# Reading an Antibody Interface Swap by Swap

The target is a MYND-type domain-containing protein from Pleurotus; the sequence may be one domain of it.

Target sequence: MIPAASPGQETSVRQECKKLSFQALQTAHSGNHCAAEQLYLRIVRTKTCVFGAQSVETAASHNALGELYVKMNRLAEAESEFMTAVGIRSRAGPDHVFDAAVSRENLAQVYEMTRRILAAKNMRLLGAPNKILCAYYYCPRAVLSIVQLSTCGQCKAVFYCSDACQLKDWKPRHKRFCKAM

Starting antibody Fv, heavy chain (HC) and light chain (LC), each numbered sequentially: VH: EVQLQESGPSLVKPSQTLSLTCSVTGDSLTNDYWSWIRKFPGNKLEYMGYIFDEEDIYYHPSLKSRISITRDTSKNQYYLQLNSVTTEDTATYYCASLTGDVWGAGTTVTVSS VL: DIVLTQSPATLSVTPGDSVSLSCRASQSIGFVLHWYQQKSHESPRLLIKYASMLDSGIPSRFSGSGSGTDFTLSINSVETEDFGMYFCQQSTTEVVTFGGGTKLEIK

Backbone model:
């Protein structure tokens, strides 16, 4: 077991991991997904050692790695990473409610992509009554209550804050996975 | 705190309709999804379906021809109706939240002549 | 339908023992497996969701693991209030199914 880091070491590691995370994003955007994966795995290992495997710092890197795996179409690995992030963030208290909802929505979208529509609905509804996100990626600013949201009329499993967000999400993403229940 | 309570007849004759009520207290019915589950003699559980509103209802395919789940938001209640029952519908019936974190106490229904 | 097979059917233990209960799915369900406890004369109680997420208020002696087709519920140091039935449930597809249950009883 590795000893806990000092406060100065934690600050230095946060700065280094932030730099590596930016590098991983740039590497992924250039199309080098394998190199980006190795950077994120290094970040996760470093944060696990310094902050602990159950820390919110580590959860953020699990969530980012899950997003990379979605881009790589490695959905089993994405599910595993998002499950870890959801587990940590859901217990992290009120300052992390939005981030927990982000990981739940990410995982629910993996369930959509793998045709597990009821699992997707149930994952989103873990945030009921008032900690659910609009599914349109560029919309969320805060969690919403179930009464502020509408579902897709076909599958009833995806929540939107407005018709505009539903329309914006349809062709780029949801249309491919939507099935009537 | 949210509480659920099942009510209805304990005995129903074959070919009749089984009707149960779930009363929800401690929160508005409109704030969640609500389920019916039953447990047969011999400890076998079966998920029957759920309701959110009149446009968002799910029924287990094996029951779809006989089951109806409805609600009355003014009474904060939702209901199970199971038509054309047989002795094989004898079970303890539970209401529960969709995610399974809140359950009623259950009500035992016997289908017998 | 996805069949969940629980084993053993009955597990007899002394309080203080640590135990593992098995649930196997007939096809891969990823992590979409939930564990319930039901004691005599009580309603089911959610313990674990999505294979490993402990539900709020559940003691830390309970844990879940597994993915794909093989899942385990573990109880570290069984207490007298833990005796009863344990069920796994999957909700991967539109058809929700339960396992047949494992009875945990005092030796």
């Amino acid at each position: 077991m590795i000893p806990a880091a000092s406060p100065g070491q934690e600050t230095s590691v946060r700065q280094e991991c932030k730099k590596l995370s930016f590098q991983a994003l740039q590497t992924a955007h250039s199309g080098n997904h394998c190199a980006a994966e190795q950077l994120y795995l290094r970040i996760v290992r470093t944060k696990t050692c310094v902050f602990g495997a159950q820390s919110v710092e580590t959860a953020a890197s699990h969530n980012a790695l899950g997003e990379l795996y979605v881009k790589m179409n490695r959905l089993a690995e994405a599910e595993s990473e998002f499950m870890t992030a959801v587990g940590i963030r859901s217990r992290a208290g009120p300052d992390h409610v939005f981030d927990a909802a982000v990981s739940r929505e990410n995982l629910a979208q993996v369930y959509e992509m793998t045709r597990r529509i009821l699992a997707a609905k149930n994952m989103r509804l873990l945030g009921a009554p008032n900690k659910i996100l609009c599914a349109y990626y560029y919309c969320p600013r805060a969690v919403l209550s179930i009464v502020q949201l509408s579902t897709c009329g076909q599958c009833k499993a995806v929540f939107y804050c407005s018709d505009a967000c539903q329309l914006k999400d349809w062709k780029p993403r949801h249309k491919r996975f939507c099935k009537a229940m | 705190e949210v509480q659920l309570q099942e009510s209805g007849p304990s005995l129903v004759k074959p070919s009749q309709t089984l009707s149960l009520t779930c009363s929800v207290t401690g929160d508005s019915l409109t704030n969640d999804y609500w389920s019916w589950i039953r447990k047969f003699p011999g400890n076998k559980l079966e998920y029957m379906g759920y309701i959110f509103d009149e446009e968002d209802i799910y029924y287990h395919p094996s029951l779809k021809s006989r089951i109806s789940i409805t609600r009355d938001t003014s009474k904060n209640q939702y209901y199970l109706q199971l038509n054309s029952v047989t002795t094989e519908d004898t079970a303890t019936y539970y209401c529960a939240s969709l995610t399974g974190d809140v359950w009623g106490a259950g009500t035992t229904v016997t289908v017998s002549s | 339908d996805i069949v969940l097979t629980q084993s053993p059917a009955t597990l007899s233990v002394t309080p203080g023992d640590s135990v593992s209960l098995s649930c196997r799915a007939s096809q891969s369900i990823g992590f979409v497996l939930h564990w319930y406890q039901q004691k005599s004369h009580e309603s089911p109680r959610l313990l674990i969701k999505y294979a490993s997420m402990l539900d709020s208020g559940i003691p830390s002696r309970f844990s879940g693991s597994g993915s794909g087709t093989d899942f385990t519920l573990s109880i570290n140091s069984v207490e007298t209030e833990d005796f009863g039935m344990y069920f796994c449930q999957q909700s991967t597809t539109e058809v929700v199914t339960f396992g047949g249950g494992t009875k945990l009883e005092i030796k």

Nothing here was measured in a lab: the structures are computed, and each effect is judged by how a prediction model scores the interface.

## 1. HC Y33M + LC V32A

The starting design is the best design so far. Its HC Y33, in CDR-H1, packs on the target's K121, L125 and I146, and its LC V32, in CDR-L1, packs on the target's Y111 and A119. What if Y33M + V32A trims both?

The mutant is predicted to bind much more weakly, so the starting design stays. M33 keeps K121 and L125 but loses I146, and A32 only grazes Y111 and A119. The likely reason is lost packing: methionine has no ring, and alanine is smaller than valine.

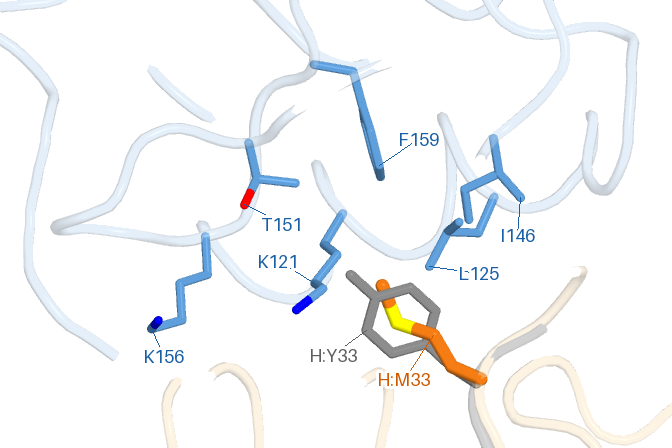
HC Y33M near the target's K121, L125, I146, T151, K156 and F159, with the old side chain gray, the new one orange and the target's residues blue. In every panel, a dashed line is a polar contact in that particular model; the text goes by what most predictions agree on, which may be fewer bonds.

## 2. HC D56P + LC Y50E

HC D56, in CDR-H2, forms a salt bridge with the target's K121 and packs on K156. LC Y50, in CDR-L2, packs on M83, Y111, M123 and L126, and its side chain hydrogen-bonds to the backbone of A119 and M123. Can proline and glutamate stand in for them?

This mutant comes out far behind in the prediction, and the best design so far is unchanged. The model finds no placement it trusts, so there are no new contacts to read. One plausible cause is that proline carries no charge to pair with K121.

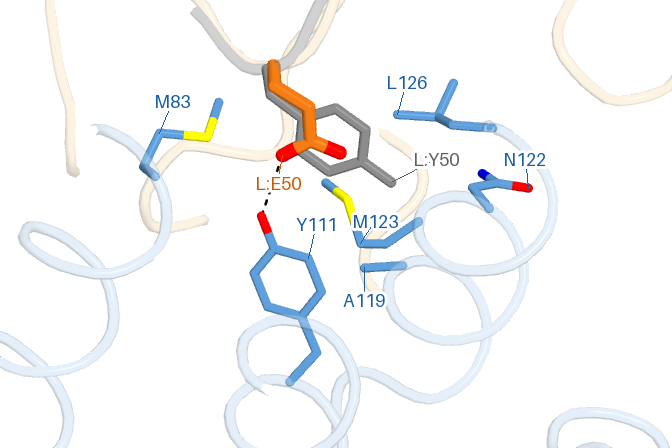
LC Y50E near the target's M83, Y111, A119, N122, M123 and L126.

## 3. HC Y33R + LC F31L + LC Y50R

Here arginine replaces two tyrosines, HC Y33 and LC Y50, whose contacts are described above. The third swap is at LC F31 in CDR-L1, which packs on the target's E79, S80 and M83 and bonds to E79 through its own backbone. How does the trio fare?

The swaps are expected to reduce affinity severely, and none is kept. Again the modelled complex is too uncertain to give contacts. Arginine's charge probably sits poorly where tyrosines met largely greasy side chains, though the trial can't say which swap matters most.

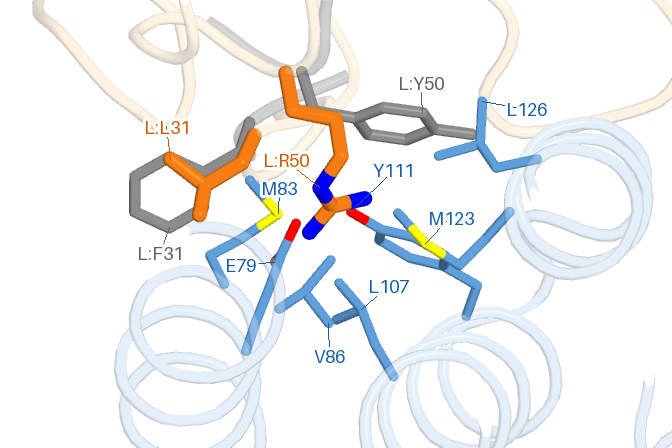
LC Y50R and LC F31L laid onto the earlier design's pose, near the target's E79, M83, V86, L107, Y111, M123 and L126.

## 4. HC Y33F + HC D56N + LC V32L

These swaps look gentler. Y33F removes only a hydroxyl from the residue on K121, L125 and I146; D56N removes the charge that pairs with K121; V32L enlarges the side chain on Y111 and A119. Is gentle enough?

No: the mutant is predicted to bind much more weakly, and the best design so far stands. No reliable pose emerges. Losing the negative charge beside the target's lysines may contribute, but the three swaps are not separated.

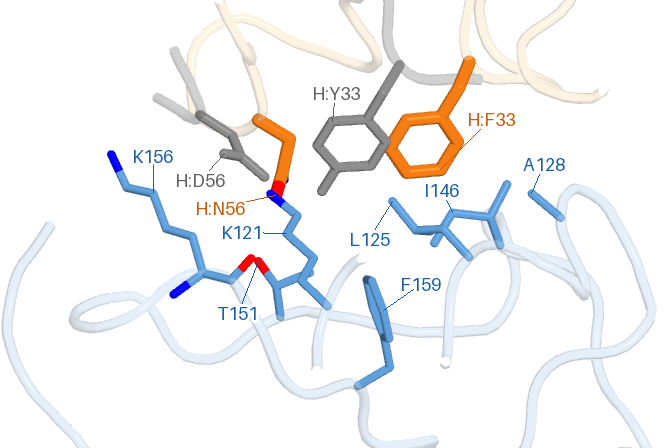
HC Y33F and HC D56N near the target's K121, L125, A128, I146, T151, K156 and F159.

## 5. HC Y33W + LC F31R

Would a larger ring do better at HC 33, against K121, L125 and I146, if LC F31, the residue on E79, S80 and M83, became arginine at the same time?

The pair is expected to hurt badly, so both original residues remain. The model can't place this mutant with confidence either. Tryptophan's bulk may not suit the space tyrosine fills, but F31R could equally be to blame.

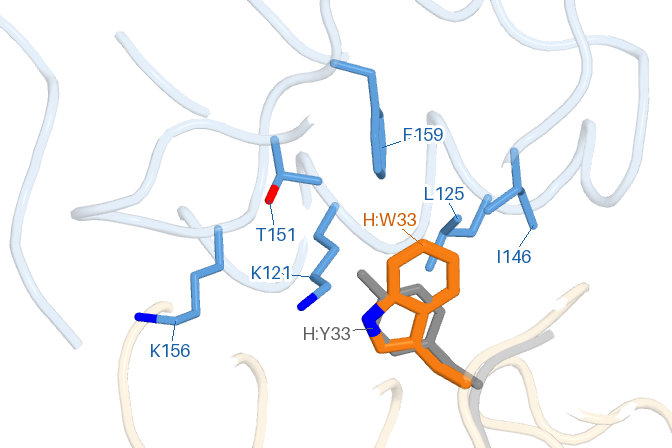
HC Y33W near the target's K121, L125, I146, T151, K156 and F159.

## 6. HC D56K + LC T92I

D56K reverses the charge of the residue that bridges to the target's K121 and packs on K156. T92I, in CDR-L3, puts a greasy side chain where threonine packs on the target's R116. What follows?

Predicted binding is far weaker, and neither swap is carried forward. The interface is not resolved well enough to list contacts. Like charges repel, so a lysine facing K121 and K156 is a reasonable suspect.

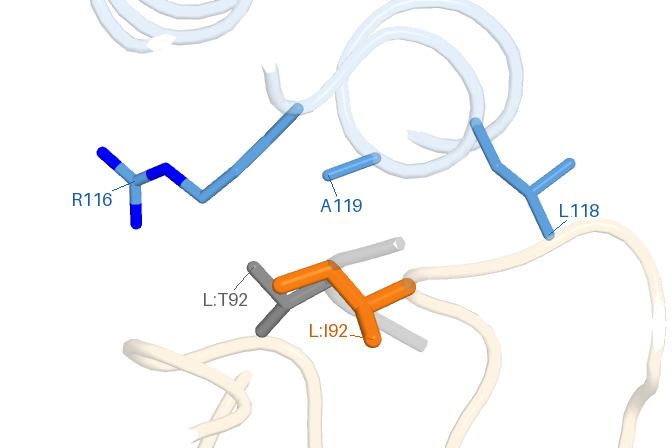
LC T92I near the target's R116, L118 and A119.

## 7. HC D56L + LC Y50L + LC T93I

Suppose three positions all turn greasy: HC D56, with its salt bridge to K121; LC Y50, with its packing and its bonds to the backbone of A119 and M123; and LC T93, in CDR-L3, which only skims the target's L118.

The mutant falls far behind in the prediction, leaving the best design so far in place. Once more no dependable pose appears. Leucine can neither pair with a lysine nor hydrogen-bond through its side chain, which may explain much of the loss.

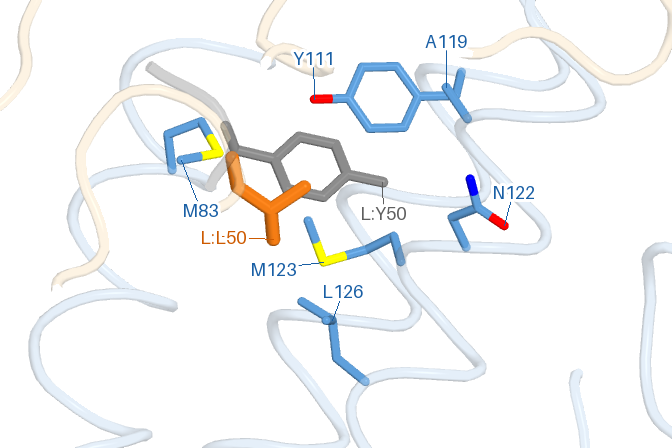
LC Y50L laid onto the earlier design's pose, near the target's M83, Y111, A119, N122, M123 and L126.

## 8. HC D32H + LC E94N

Now two residues at the rim. HC D32, in CDR-H1, just brushes the target's A128, and LC E94, in CDR-L3, lightly touches L118 and M181. Does either position have more to offer?

Together the swaps are predicted to bind more tightly, and this mutant becomes the best design so far. H32 packs on the target's P129, while N94 still only touches M181. HC T99 loses its packing on L126. Histidine's ring may explain the new contact, though the two swaps are untested apart.

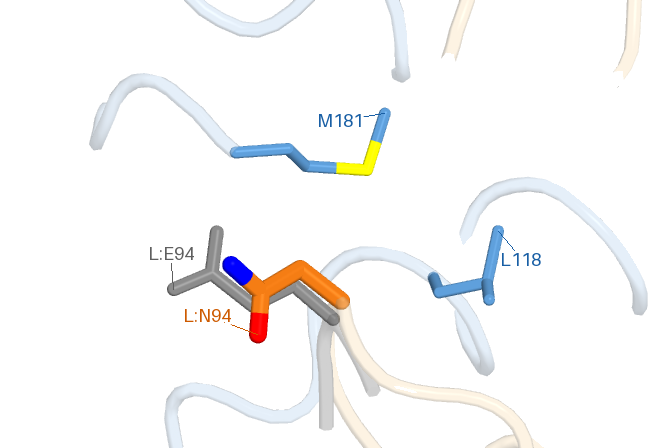
LC E94N near the target's L118 and M181.

## 9. HC L98V + HC T99L + LC T93S

HC L98 and T99 are neighbors in CDR-H3: L98 grazes the target's N122 and L125, and T99 packs on L125. LC T93 still skims L118. What do valine, leucine and serine do there?

This mutant comes out ahead in the prediction, and all three swaps are kept. L99 packs on both L125 and L126, while V98 and S93 touch lightly, as before. LC Y50 loses its bond to A119's backbone, and LC S91 its packing on L118. Leucine's larger greasy surface is a likely help, but the credit is shared.

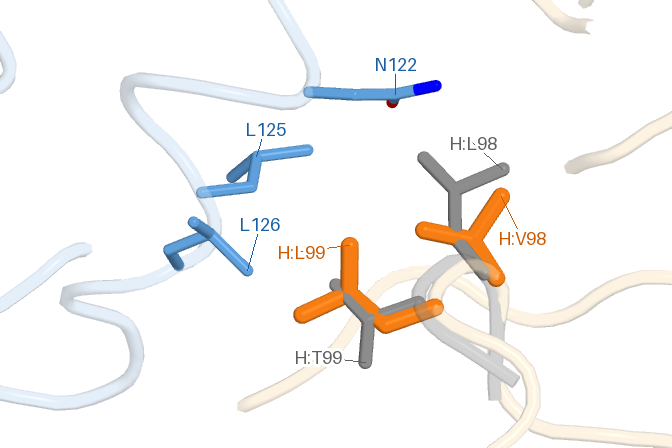
HC T99L and HC L98V near the target's N122, L125 and L126.

## 10. HC Y50F + HC E55D

Both residues sit in CDR-H2. HC Y50 hydrogen-bonds to the target's K121 and packs on it; HC E55 bonds to K156 through its own backbone. How much do the hydroxyl and the longer acid matter?

Very little, it seems: predicted affinity is about the same, and the best design so far stays. F50 gives up the hydrogen bond but packs on L118 as well as K121. D55 keeps its bond, as expected when the backbone makes it.

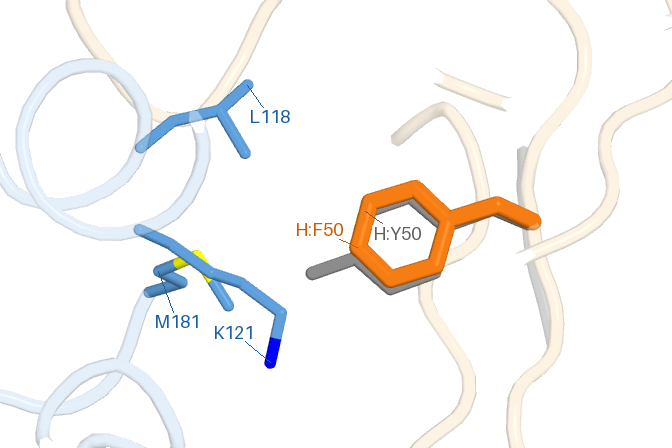
HC Y50F near the target's L118, K121 and M181.

## 11. HC L99T + LC S93T

What if two of the swaps from trial 9 are undone while V98 stays? HC L99 packs on L125 and L126, and LC S93 skims L118.

The prediction barely moves, so L99 and S93 remain. T99 only grazes L125, yet LC K49 now packs on L126 and LC Y50 regains its bond to A119's backbone. These gains may offset the lost packing, which leaves the source of trial 9's improvement open.

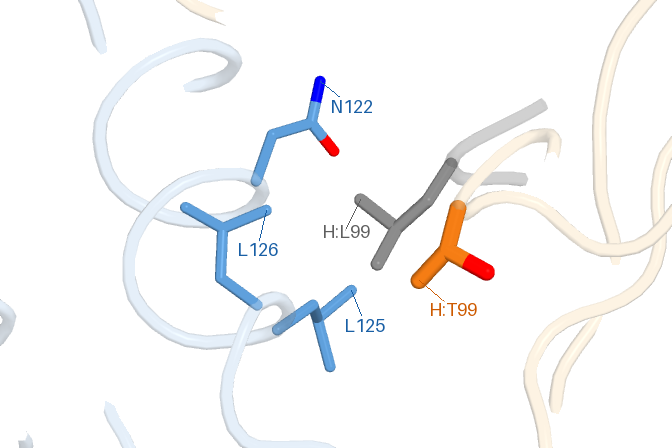
HC L99T near the target's N122, L125 and L126.

## 12. HC T30G + HC E55Q + LC Y50L

HC T30, in CDR-H1, grazes I146 and V147; HC E55 holds K156 by its backbone; LC Y50 packs on M83, M123 and L126 and bonds to M123's backbone. Can the design absorb all three swaps?

It is predicted to bind more weakly, and none is kept. The antibody shifts on the target: L50 merely brushes S90 and L126, HC L99 trades L125 for A128, and HC Y50 loses its bond to K121. Q55 keeps its backbone bond. Leucine's lack of a ring and hydroxyl probably matters, though other swaps are present.

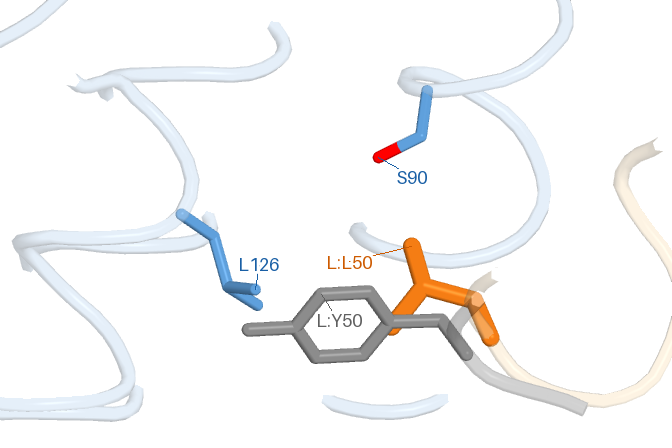
LC Y50L, with the old binder laid onto the new pose, near the target's S90 and L126.

## 13. HC V98M + LC T92D

HC V98 still only grazes N122 and L125, and LC T92 packs on the target's R116. What might a longer side chain and a negative charge add?

The pair is expected to enhance affinity, and it becomes the best design so far. M98 packs on K121 and L125, and D92 adds a salt bridge to its packing on R116. Opposite charges attract, so D92 makes chemical sense, but M98 may deserve part of the credit.

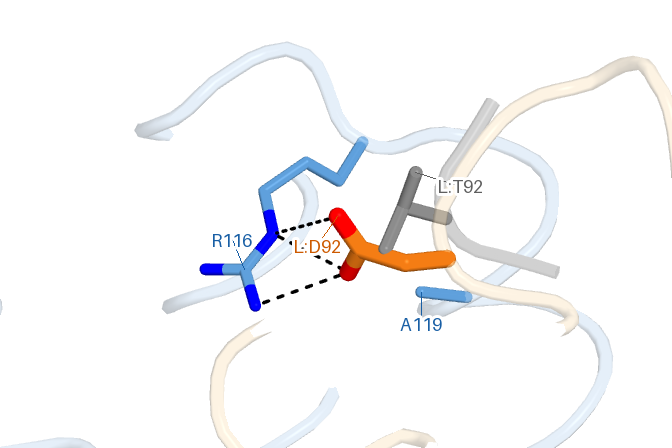
LC T92D near the target's R116 and A119.

## 14. HC N31H + HC L99I + LC Y50L

HC N31, in CDR-H1, packs on P129. HC L99 packs on N122, L125 and L126, and LC Y50 on M83, M123 and L126, with its bond to M123's backbone. Do histidine, isoleucine and leucine serve as well?

The mutant is predicted to bind more weakly, so the best design so far holds. H31 keeps P129, I99 loses N122, and L50 loses L126 and the hydrogen bond. HC Y33 gains a bond to K121, evidently not enough to compensate. The missing tyrosine hydroxyl is one likely factor among three swaps.

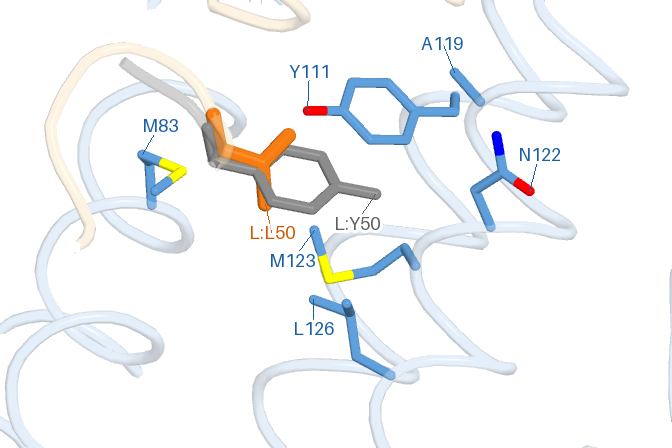
LC Y50L near the target's M83, Y111, A119, N122, M123 and L126.

## 15. HC F52Y + LC F31L

HC F52, in CDR-H2, packs on I146, and LC F31 packs on E79, S80 and M83. Does it matter if one ring gains a hydroxyl and the other disappears?

Hardly: the mutant is predicted to bind about as well, and the best design so far is retained. Y52 still packs on I146. L31 keeps only M83, and LC Y50 loses its bond to M123's backbone. The contacts alone don't explain why these losses cost so little.

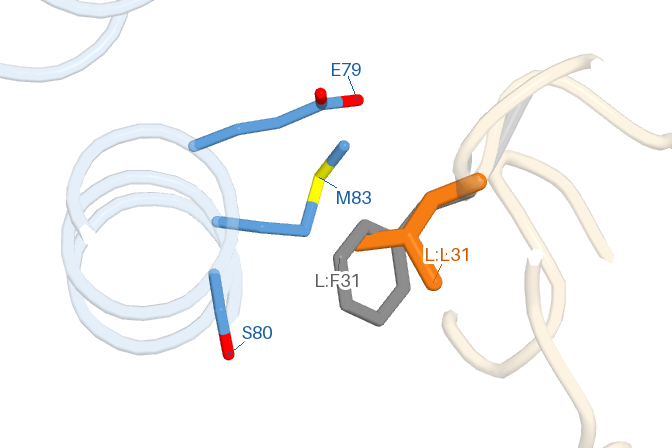
LC F31L near the target's E79, S80 and M83.

## 16. HC Y33W + HC L99A

Tryptophan returns at HC 33, where tyrosine packs on K121, L125 and I146, this time with L99A, which shortens the side chain on N122, L125 and L126. Does the improved design tolerate it?

Predicted binding drops sharply, and both swaps are dropped. W33 packs on L118, N122 and L125 but leaves K121 and I146, while A99 makes no steady contact. HC Y50 also loses its bond to K121. Alanine is probably too small to reach what leucine covered, though W33 changes too.

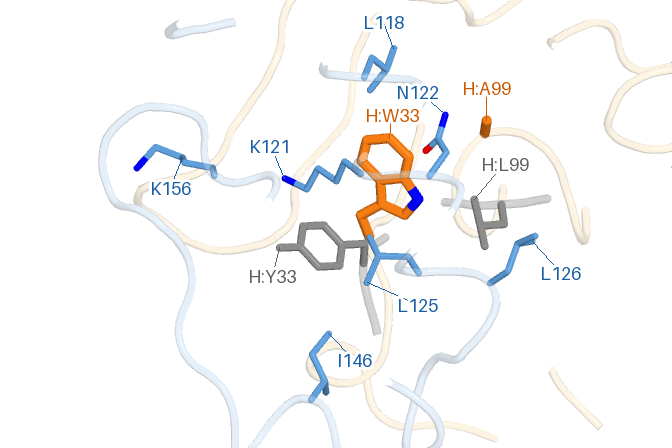
HC Y33W and HC L99A near the target's L118, K121, N122, L125, L126, I146 and K156.

## The overall best

The mutant from trial 13 finishes as the overall best and is predicted to bind far more tightly than the starting design. It carries HC D32H, L98M and T99L with LC T92D, T93S and E94N.

Final sequence: VH: EVQLQESGPSLVKPSQTLSLTCSVTGDSLTNHYWSWIRKFPGNKLEYMGYIFDEEDIYYHPSLKSRISITRDTSKNQYYLQLNSVTTEDTATYYCASMLGDVWGAGTTVTVSS VL: DIVLTQSPATLSVTPGDSVSLSCRASQSIGFVLHWYQQKSHESPRLLIKYASMLDSGIPSRFSGSGSGTDFTLSINSVETEDFGMYFCQQSDSNVVTFGGGTKLEIK

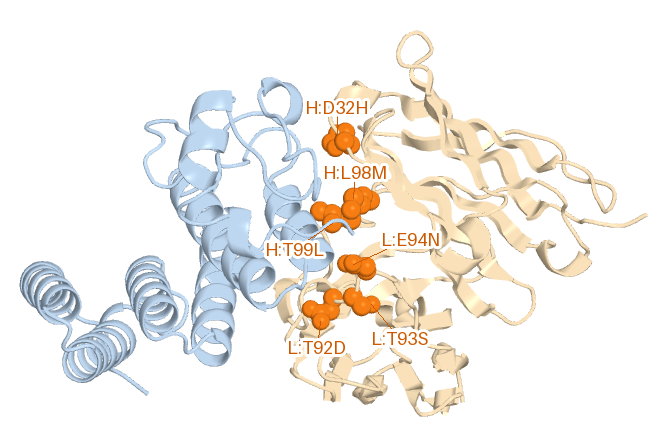
The whole final complex, target pale blue and binder pale orange, with the side chains that differ from the start as orange spheres.

## What this target wants from a binder

The predictions favor a tyrosine at HC 33, against K121, L125 and I146. Every mutant with methionine, arginine, phenylalanine or tryptophan there fell far behind, though always alongside other swaps. They also favor an acid at HC 56, facing K121 and K156: proline, asparagine, lysine and leucine all appeared in much weaker mutants, again never alone.

LC 50 wants tyrosine, which combines a ring for M83, M123 and L126 with a hydroxyl for the target's backbone. Charged replacements came with the largest predicted losses, and leucine was in a weaker mutant each time.

Around these anchors, an acid at LC 92 suits R116, methionine at HC 98 can cover K121 and L125, and histidine at HC 32 can reach P129. At HC 99 a greasy side chain packs well on L125 and L126, yet threonine scored about the same; alanine is the riskier choice.

Some positions look forgiving: HC 50 accepts phenylalanine, HC 52 tyrosine, and HC 55, which bonds through its backbone, aspartate. LC 31 tolerated leucine in one pairing, while arginine there appeared only in a much weaker mutant. Above all, the predictions favor avoiding positive charge beside K121 and K156, and avoiding charge in the greasy pocket around LC 50.